Side-chain changes in a minibinder designed against Ferrimonas Skp

The target, the periplasmic chaperone Skp from Ferrimonas: MKKLMTVALMMAVMAPSAWAEKIGVLDMRAIMAQLPQAEAMMQGLQNEFSERVAAVRKIETELKTLAEKQQKDALIMTNEQKTELSRQLESLNADYQLKGKALQEDMKKRQNEEQQKLLMKVQTAINSVAEAEKFDIILQRGAAVYVNDAADISAKVVEAVGKGN

The starting design, an 83-residue minibinder: LIELFFEQSDLQDFLDEASETGDEEEFEEAYRYFLERREDIERRLEEAAREGDGADAFQVELIRTLLNIQRIMIEIAYARFQA

A model of the two together, with the target as the first chain:
């Protein structure tokens, strides 16, 4: 009985590698920022919204011009002229806020839709790298206080996404 | 430049979340954080545009426009606390 328990204990100690977990980390934002697909996404969004961006910038320029006129011409304007300019500034600012908010909301929605597509490709690449290199767990780098550089798979994931297009 | 685009997007998410607080002191802290982050992004954006190291003028203008809209939105949100 004692010899059987001793052998069982030694067998449990001598199988550490079968129980070891291989943990990797990655930086998702750094991966996303390095992908040519992320640049293409930004260019596509810029093209999609280019006219609306130009329209909002035109309103910004008009606001700046009228505000400068209000400040520069204050001493020579009648009370009626001051009131009219103030009313114009209020109206234009309301238009800027309405159009600017709509642009921001629509851009964010479109960016989220396109980012989700790219994240699916990145997840596939993560799974592929993790399987090939036998990682049990991959963590976001921010979850770790210390990481050995060899455990960071970010560069391998970037390369793997490039191969999968 | 793509990093600045992502940072601008993160700042928008921060602004959206901060605008839901009813605590003025909490919002004022968020407002100061926003101004600091916006200034940093704007500075780096101007550096990228000036150096011409692959920066796309249209992409610079997109990011700048979004940052300007964000500033106006947080000012509106702040003014409602002061009423």
């Amino acid at each position: 009985m004692k010899k059987l328990m001793t052998v069982a204990l030694m067998m449990a100690v001598m199988a550490p590698s079968a129980w070891a977990e291989k943990i990797g980390v990655l930086d998702m934002r750094a991966i996303m920022a390095q992908l040519p697909q992320a640049e293409a996404m930004m260019q596509g969004l810029q093209n999609e919204f280019s006219e609306r961006v130009a329209a909002v910038r035109k309103i910004e320029t008009e606001l700046k011009t009228l505000a400068e006129k209000q400040q520069k011409d204050a001493l020579i304007m009648t009370n009626e002229q001051k009131t009219e300019l103030s009313r114009q500034l209020e109206s234009l600012n309301a238009d800027y806020q309405l159009k600017g908010k709509a642009l921001q909301e629509d851009m964010k929605k479109r960016q989220n839709e396109e980012q989700q597509k790219l994240l699916m490709k990145v997840q596939t690449a993560i799974n592929s790298v993790a399987e090939a290199e036998k990682f049990d767990i991959i963590l976001q780098r921010g979850a770790a206080v210390y990481v050995n550089d060899a455990a960071d798979i970010s560069a391998k994931v970037v390369e793997a996404v490039g191969k999968g297009n | 430049l793509i990093e600045l685009f992502f940072e601008q997007s993160d700042l928008q998410d921060f602004l959206d979340e901060a605008s839901e607080t009813g605590d003025e002191e909490e919002f004022e802290e968020a407002y100061r954080y926003f101004l600091e982050r916006r200034e940093d992004i704007e500075r780096r954006l101007e550096e990228a545009a000036r150096e011409g190291d692959g920066a796309d003028a249209f992409q610079v203008e997109l990011i700048r426009t979004l940052l300007n809209i964000q500033r106006i939105m947080i000012e509106i949100a702040y003014a409602r606390f002061q009423a």

The site is a helical surface of Skp, met by two binder helices. Binder helix 1 lies against the target's Met32, Ala33, Met41 and Met42, with Arg29 and Lys108 nearby. Binder helix 3 runs from the target's Glu39 and Gln46 past Val53 and Glu60 to Tyr96.

Every structure and binding outcome here is computed, and none is measured. Each step mutates the binder and is compared with the parent sequence, the best design up to that point.

The first step changes Asn68 to His and Ile76 to Leu, and predicted affinity decreases sharply. His68 keeps the hydrogen bond to the target's Glu60, and Leu76 still rests against its Gln97. Nearby, however, binder Glu61 and Thr65 lose their packing with target Arg57, and Ile72 loses target Gln97. The new shapes may shift how helix 3 sits. The parent is kept.

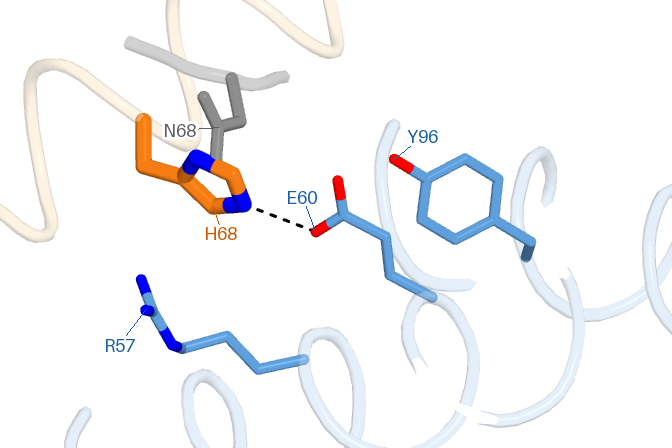
Asn68 to His beside target Arg57, Glu60 and Tyr96, with the old side chain gray, the new one orange and target residues blue. Each close-up shows one of several predicted models, with close polar atoms joined by dashes; the text counts only contacts that most of the models share.

Leu66 to Arg with Ile69 to Arg is predicted to impair binding severely, and no reliable bound structure emerges. In the parent, Leu66 touches the target's Met107, while Ile69 lies over its Gly100, Leu103 and Gln104. Long, charged side chains probably suit this close, largely nonpolar fit poorly, and neither is adopted.

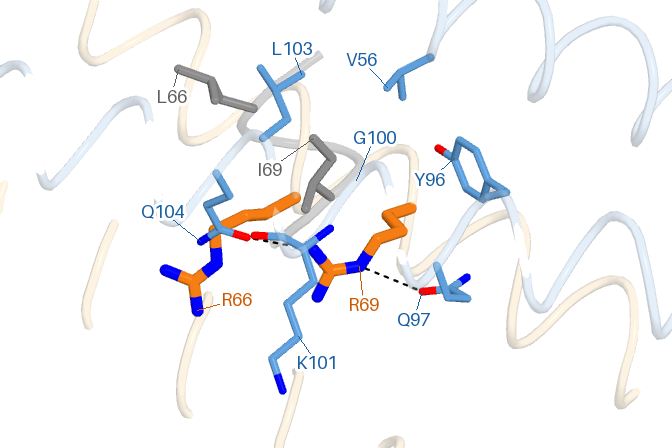
Leu66 to Arg and Ile69 to Arg, with target residues including Gly100, Leu103 and Gln104.

Next, Phe5 goes to His and Ile72 to Leu. The design ranks far worse, with its position on the target left uncertain, and is dropped. Phe5 normally nestles among the target's Met42, Leu45 and Gln111, and Ile72 meets its Tyr96 and Gln97. A smaller, more polar ring among hydrophobic neighbors is a plausible cause, though the two mutations are not separated.

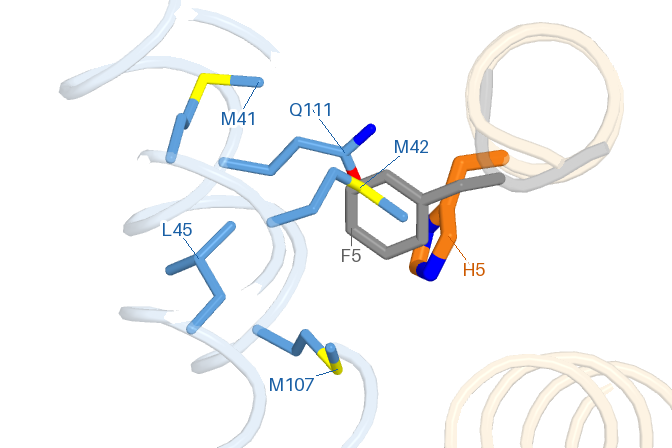
Phe5 to His among target Met41, Met42, Leu45, Met107 and Gln111.

Changing Gln59 to Val and Gln70 to Tyr is predicted to be very harmful. Gln59 had hydrogen-bonded to the target's Glu39 and leaned on its Met42, whereas Gln70 only grazed its Gln104. Branched valine is a weak helix former and tyrosine adds bulk, but without a dependable model of the complex the cause stays open. The parent stands.

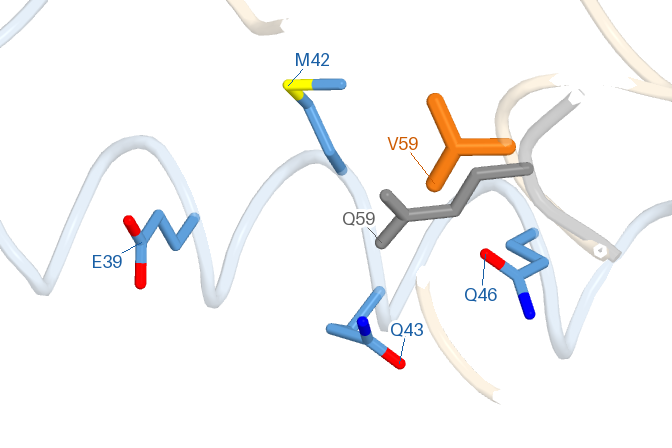
Gln59 to Val near target Glu39, Met42, Gln43 and Gln46.

With Leu62 to Phe and Ile76 to Ala, predicted affinity increases. Phe62 keeps leucine's contacts with the target's Gln46 and Met107 and also reaches its Phe49 and Val53, so the ring seems to fill a hydrophobic space more fully. Ala76 all but lets go of target Gln97, and some packing elsewhere against target Met42 and Gln104 is lost. The gain belongs to the pair, and both mutations enter the parent sequence.

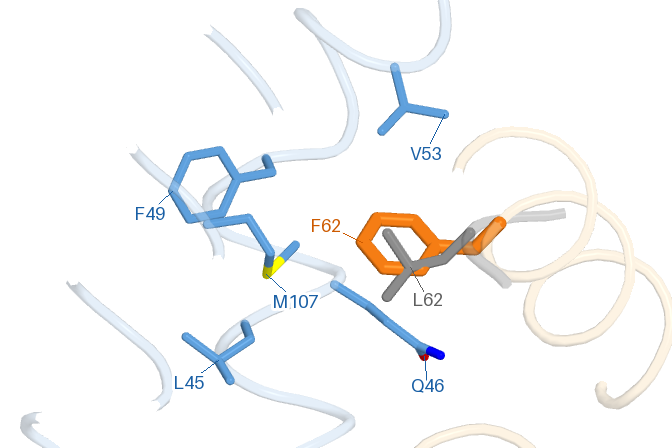
Leu62 to Phe among target Leu45, Gln46, Phe49, Val53 and Met107.

Phe5 to Leu together with Phe6 to Glu ranks far worse and is discarded. No convincing bound arrangement is found. The parent's Phe5 covers the target's Met42 and Gln111, and Phe6 sits against its Arg29, Met32 and Met41. Glutamate could in principle pair with the arginine, but losing both rings and placing a charge beside methionines likely costs much more.

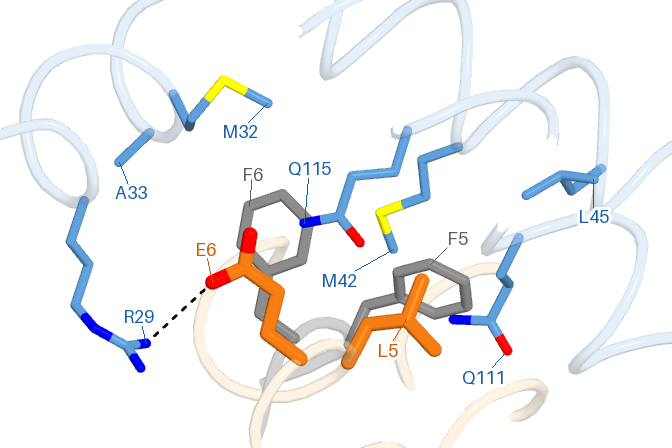
Phe5 to Leu and Phe6 to Glu, with target residues including Arg29, Met32, Met42 and Gln111.

The following step, Asn68 to Ile with Ile72 to Tyr, is predicted to impair binding. Ile68 still touches the target's Glu60 but cannot hydrogen-bond to it. Tyr72 stays against the target's Tyr96 and Gln97 and adds a hydrogen bond to its Asn93. Further along, binder Phe58 and Gln59 gain contacts, while Glu61 slips off target Arg57 and Phe62 off target Phe49. The gains apparently fail to cover the losses, and the parent is unchanged.

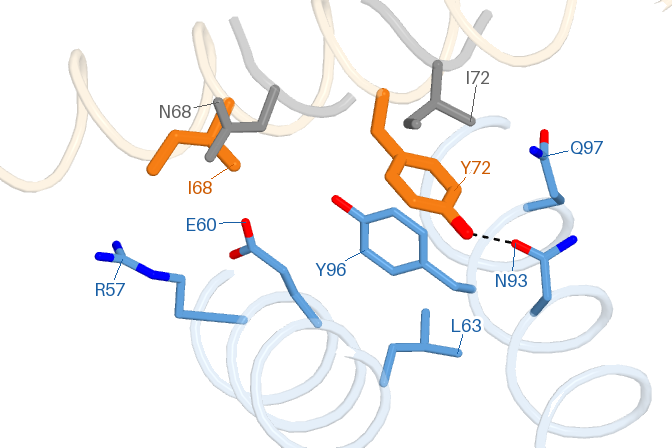
Asn68 to Ile and Ile72 to Tyr, with target residues including Glu60, Asn93, Tyr96 and Gln97.

When Phe5 becomes Asp and Ile69 becomes Met, predicted affinity falls steeply, and neither mutation is kept. The binder cannot be placed with any certainty. Aspartate puts a short, charged group where a ring covered the target's Met42, and flexible methionine replaces a compact side chain fitted against its Val56, Gly100 and Gln104. The first is the harsher change chemically, but either may contribute.

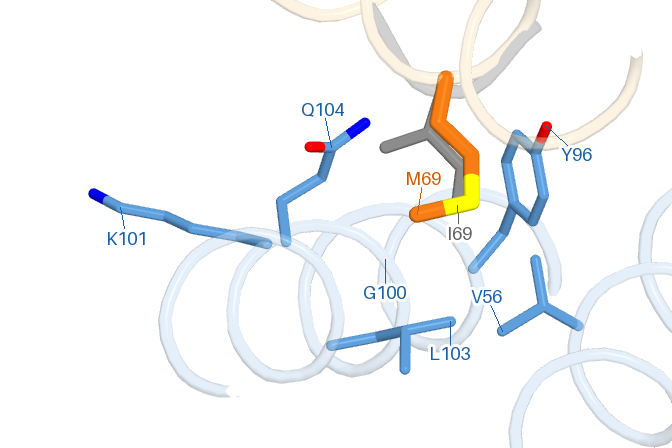
Ile69 to Met, with target residues including Val56, Gly100 and Gln104.

Asp16 to Glu with Ile72 to Ala is predicted to improve binding. Asp16 had no lasting partner, whereas glutamate, one carbon longer, forms a salt bridge with the target's Lys108. Ala72 keeps contact with target Tyr96 but gives up packing with Gln97. Binder Gln12 gains contact with target Gln104 as Met73 loses it, and Leu66 meets target Met107. Longer reach at one position and less bulk at the other may both help, and both are carried forward.

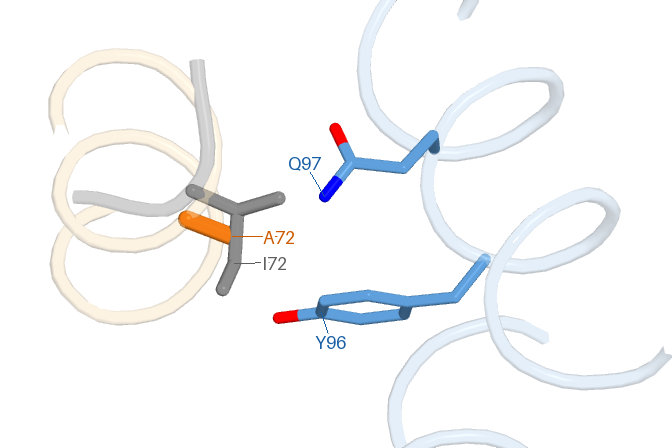
Ile72 to Ala beside target Tyr96 and Gln97.

After Asp10 to Glu and Phe58 to Trp, the design ranks about the same. Glu10 preserves the salt bridge to the target's Arg29, suggesting that either acid can serve. Trp58 lies against target Gln46, where Phe58 touched Ser50. Added contacts from binder Glu3 and Gln59 bring no clear benefit, so the parent remains.

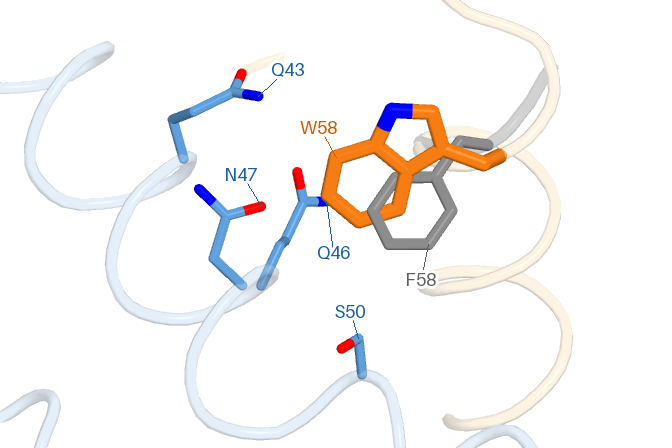
Phe58 to Trp near target Gln43, Gln46, Asn47 and Ser50.

Leu1 to Ile with Gln59 to Gly is predicted to be harmless, though no improvement, and is not retained. Either residue at position 1 merely brushes the target's Met42. Gly59 largely gives up glutamine's contact with target Gln46, while contacts elsewhere are traded both ways. The glutamine side chain therefore seems dispensable in this parent, so its absence alone is unlikely to explain the result for Val59 with Tyr70.

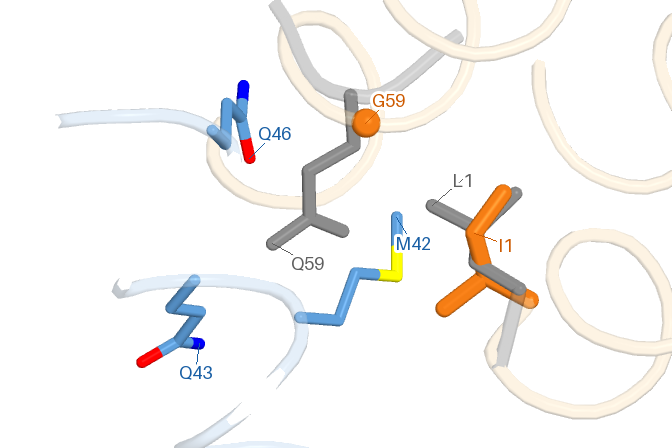
Leu1 to Ile and Gln59 to Gly, with target Met42, Gln43 and Gln46.

Predicted affinity decreases with Ile2 to Asn and Ile69 to Leu, and the pair is set aside. Ile2 covered the target's Ala33, Ala38 and Met42, a nonpolar patch that polar Asn2 only skims. Leu69 keeps the same target neighbors as isoleucine: Val56, Tyr96, Gly100 and Gln104. Binder Phe6 also loses target Arg29, and the Leu66 backbone loses its hydrogen bond to target Gln104. Weaker packing at position 2 is the most visible explanation, without clearing position 69.

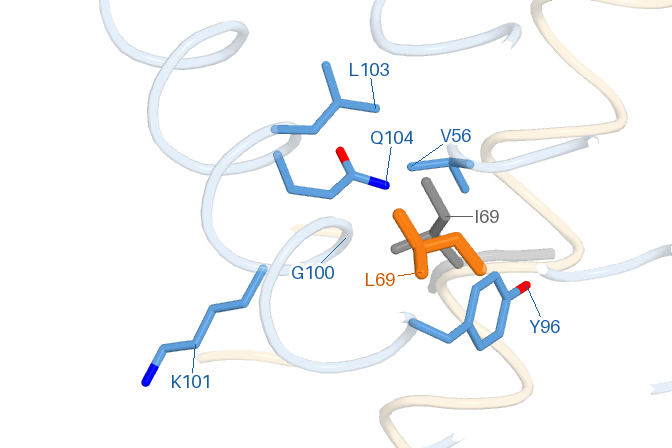
Ile69 to Leu, with target residues including Val56, Tyr96, Gly100 and Gln104.

Leu66 to Asn combined with Asn68 to His ranks far worse, leaving the parent in place. Asn66 retains the backbone hydrogen bond to the target's Gln104 but loses the hydrophobic contact with its Met107. His68 still bonds to target Glu60. Binder Ser9 gains target Lys108, but the Glu16 salt bridge disappears, as does packing against target Phe49 and Tyr96. Both designs with His68 fare badly in the predictions, hinting that keeping the hydrogen bond is not enough if the side chain is bulkier.

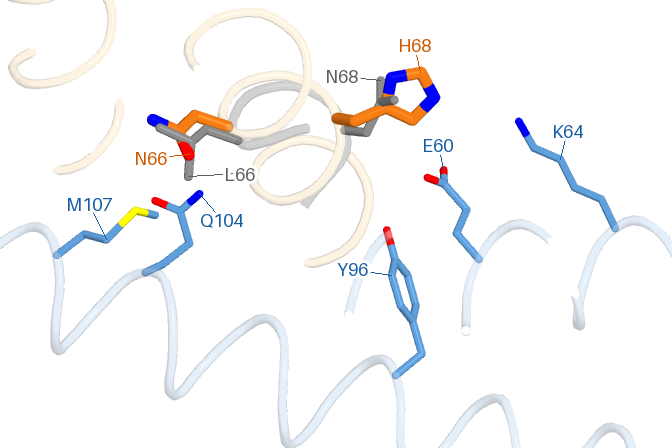
Leu66 to Asn and Asn68 to His, with target residues including Glu60, Gln104 and Met107.

Mutating Leu1 to Met and Gln59 to Lys is predicted to be helpful. Met1, like leucine, hardly reaches the target's Met42. Where Gln59 rested on target Gln46, Lys59 forms a salt bridge with the target's Glu39, hydrogen-bonds to its Gln43 and lays its carbon chain against Met42. Lysine is thus the likelier source of the gain, which comes despite Phe62 losing target Phe49 and Leu66 losing target Met107. Both mutations join the parent sequence.

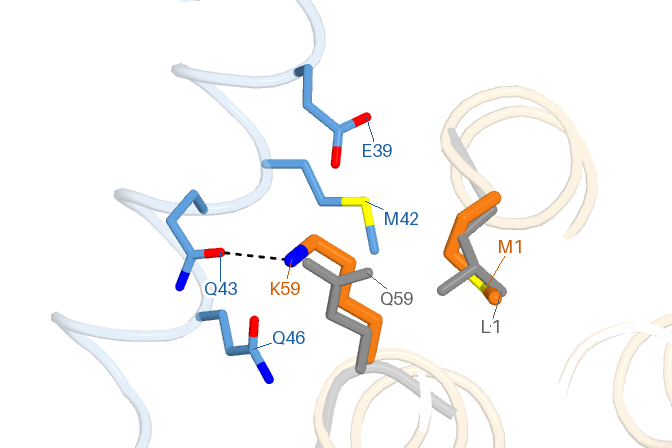
Leu1 to Met and Gln59 to Lys, with target Glu39, Met42, Gln43 and Gln46.

Phe6 to Gly with Asn68 to Phe brings a large drop in predicted affinity and is rejected. Glycine vacates the space against the target's Arg29, Met32, Ala33 and Met41, and may also loosen helix 1. Phe68 touches target Glu60 but lacks the hydrogen bonds that Asn68 made with it and with target Tyr96. Packing by binder Glu61 and Ile69 suffers too, so both helices appear weakened.

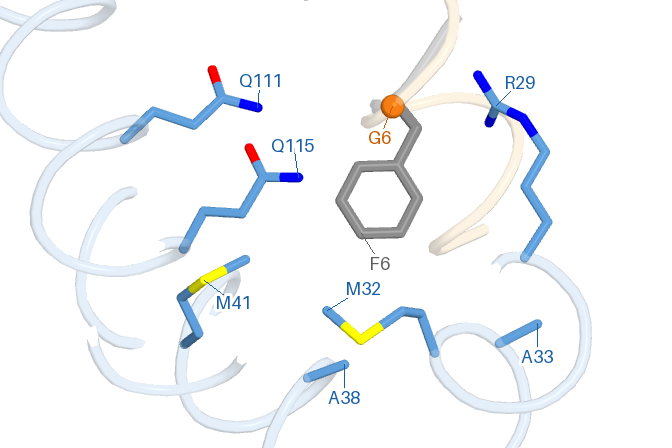
Phe6 to Gly, with target residues including Arg29, Met32, Ala33 and Met41.

Asn68 to Asp and Gln70 to Glu together rank worse, and the parent is retained. Aspartate has nearly the shape of asparagine, but it replaces a hydrogen-bond donor with a negative charge beside the target's Glu60, which probably repels it. Glu70 remains at the fringe of target Gln104. Binder Gln12 gains contacts, while Glu61 and Met73 lose packing.

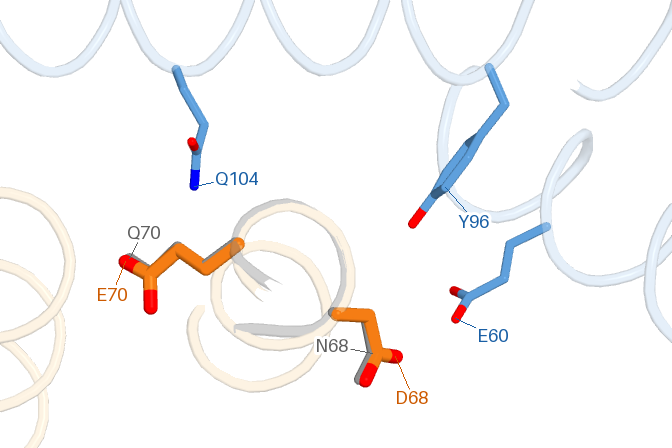
Asn68 to Asp and Gln70 to Glu, with target Glu60, Tyr96 and Gln104.

Phe58 to Ala with Thr65 to Val leaves predicted affinity essentially unchanged, so neither is taken up. Ala58 loses the backbone hydrogen bond to the target's Gln46. Val65, similar in shape to threonine but nonpolar, keeps the target's Val53 and Arg57 and adds its Val56. The two effects may be small, or they may cancel.

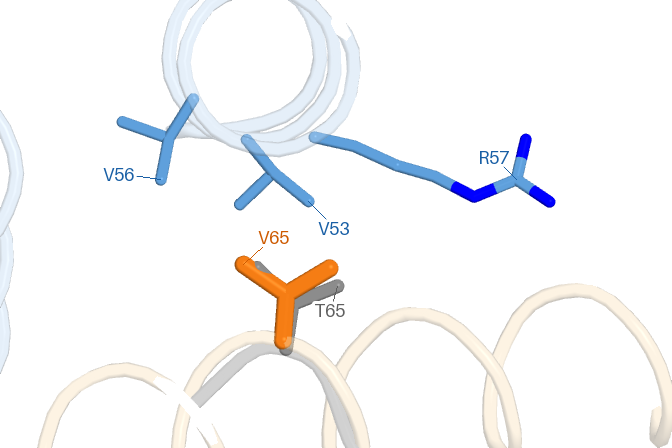
Thr65 to Val against target Val53, Val56 and Arg57.

The best design overall carries Leu1 to Met, Asp16 to Glu, Gln59 to Lys, Leu62 to Phe, Ile72 to Ala and Ile76 to Ala. It ranks far better than the start, and its interface is modelled with confidence.

Its sequence: MIELFFEQSDLQDFLEEASETGDEEEFEEAYRYFLERREDIERRLEEAAREGDGADAFKVEFIRTLLNIQRAMIEAAYARFQA

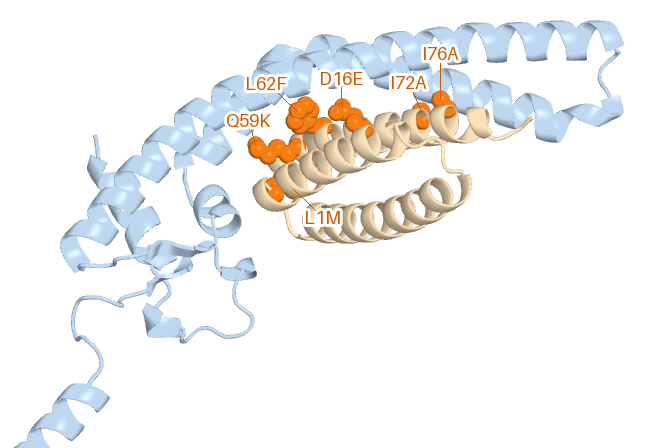
The whole final complex, with the target pale blue, the binder pale orange and side chains that differ from the start as orange spheres.

Since mutations always came in pairs, preferences at single positions are inferences. On binder helix 1, the predictions favor hydrophobic Ile2 and aromatic Phe5 and Phe6 over the target's methionine-rich patch, flanked by acids at 10 and 13 that pair with target Arg29 and Lys108. Glu16 arrived in a favorable step, but its salt bridge is absent from the final model.

On helix 3, they favor lysine at 59 facing target Glu39, phenylalanine at 62 against target Val53 and Met107, and nonpolar Leu66 and Ile69. Position 68 does best with asparagine, a small, neutral donor to target Glu60. Alanine suffices at 72 and 76, while positions 1 and 58 appear tolerant. The changes to avoid are shrinking the helix 1 rings, putting polar or charged groups at 2, 5, 6, 66 or 69, and placing bulk or negative charge at 68.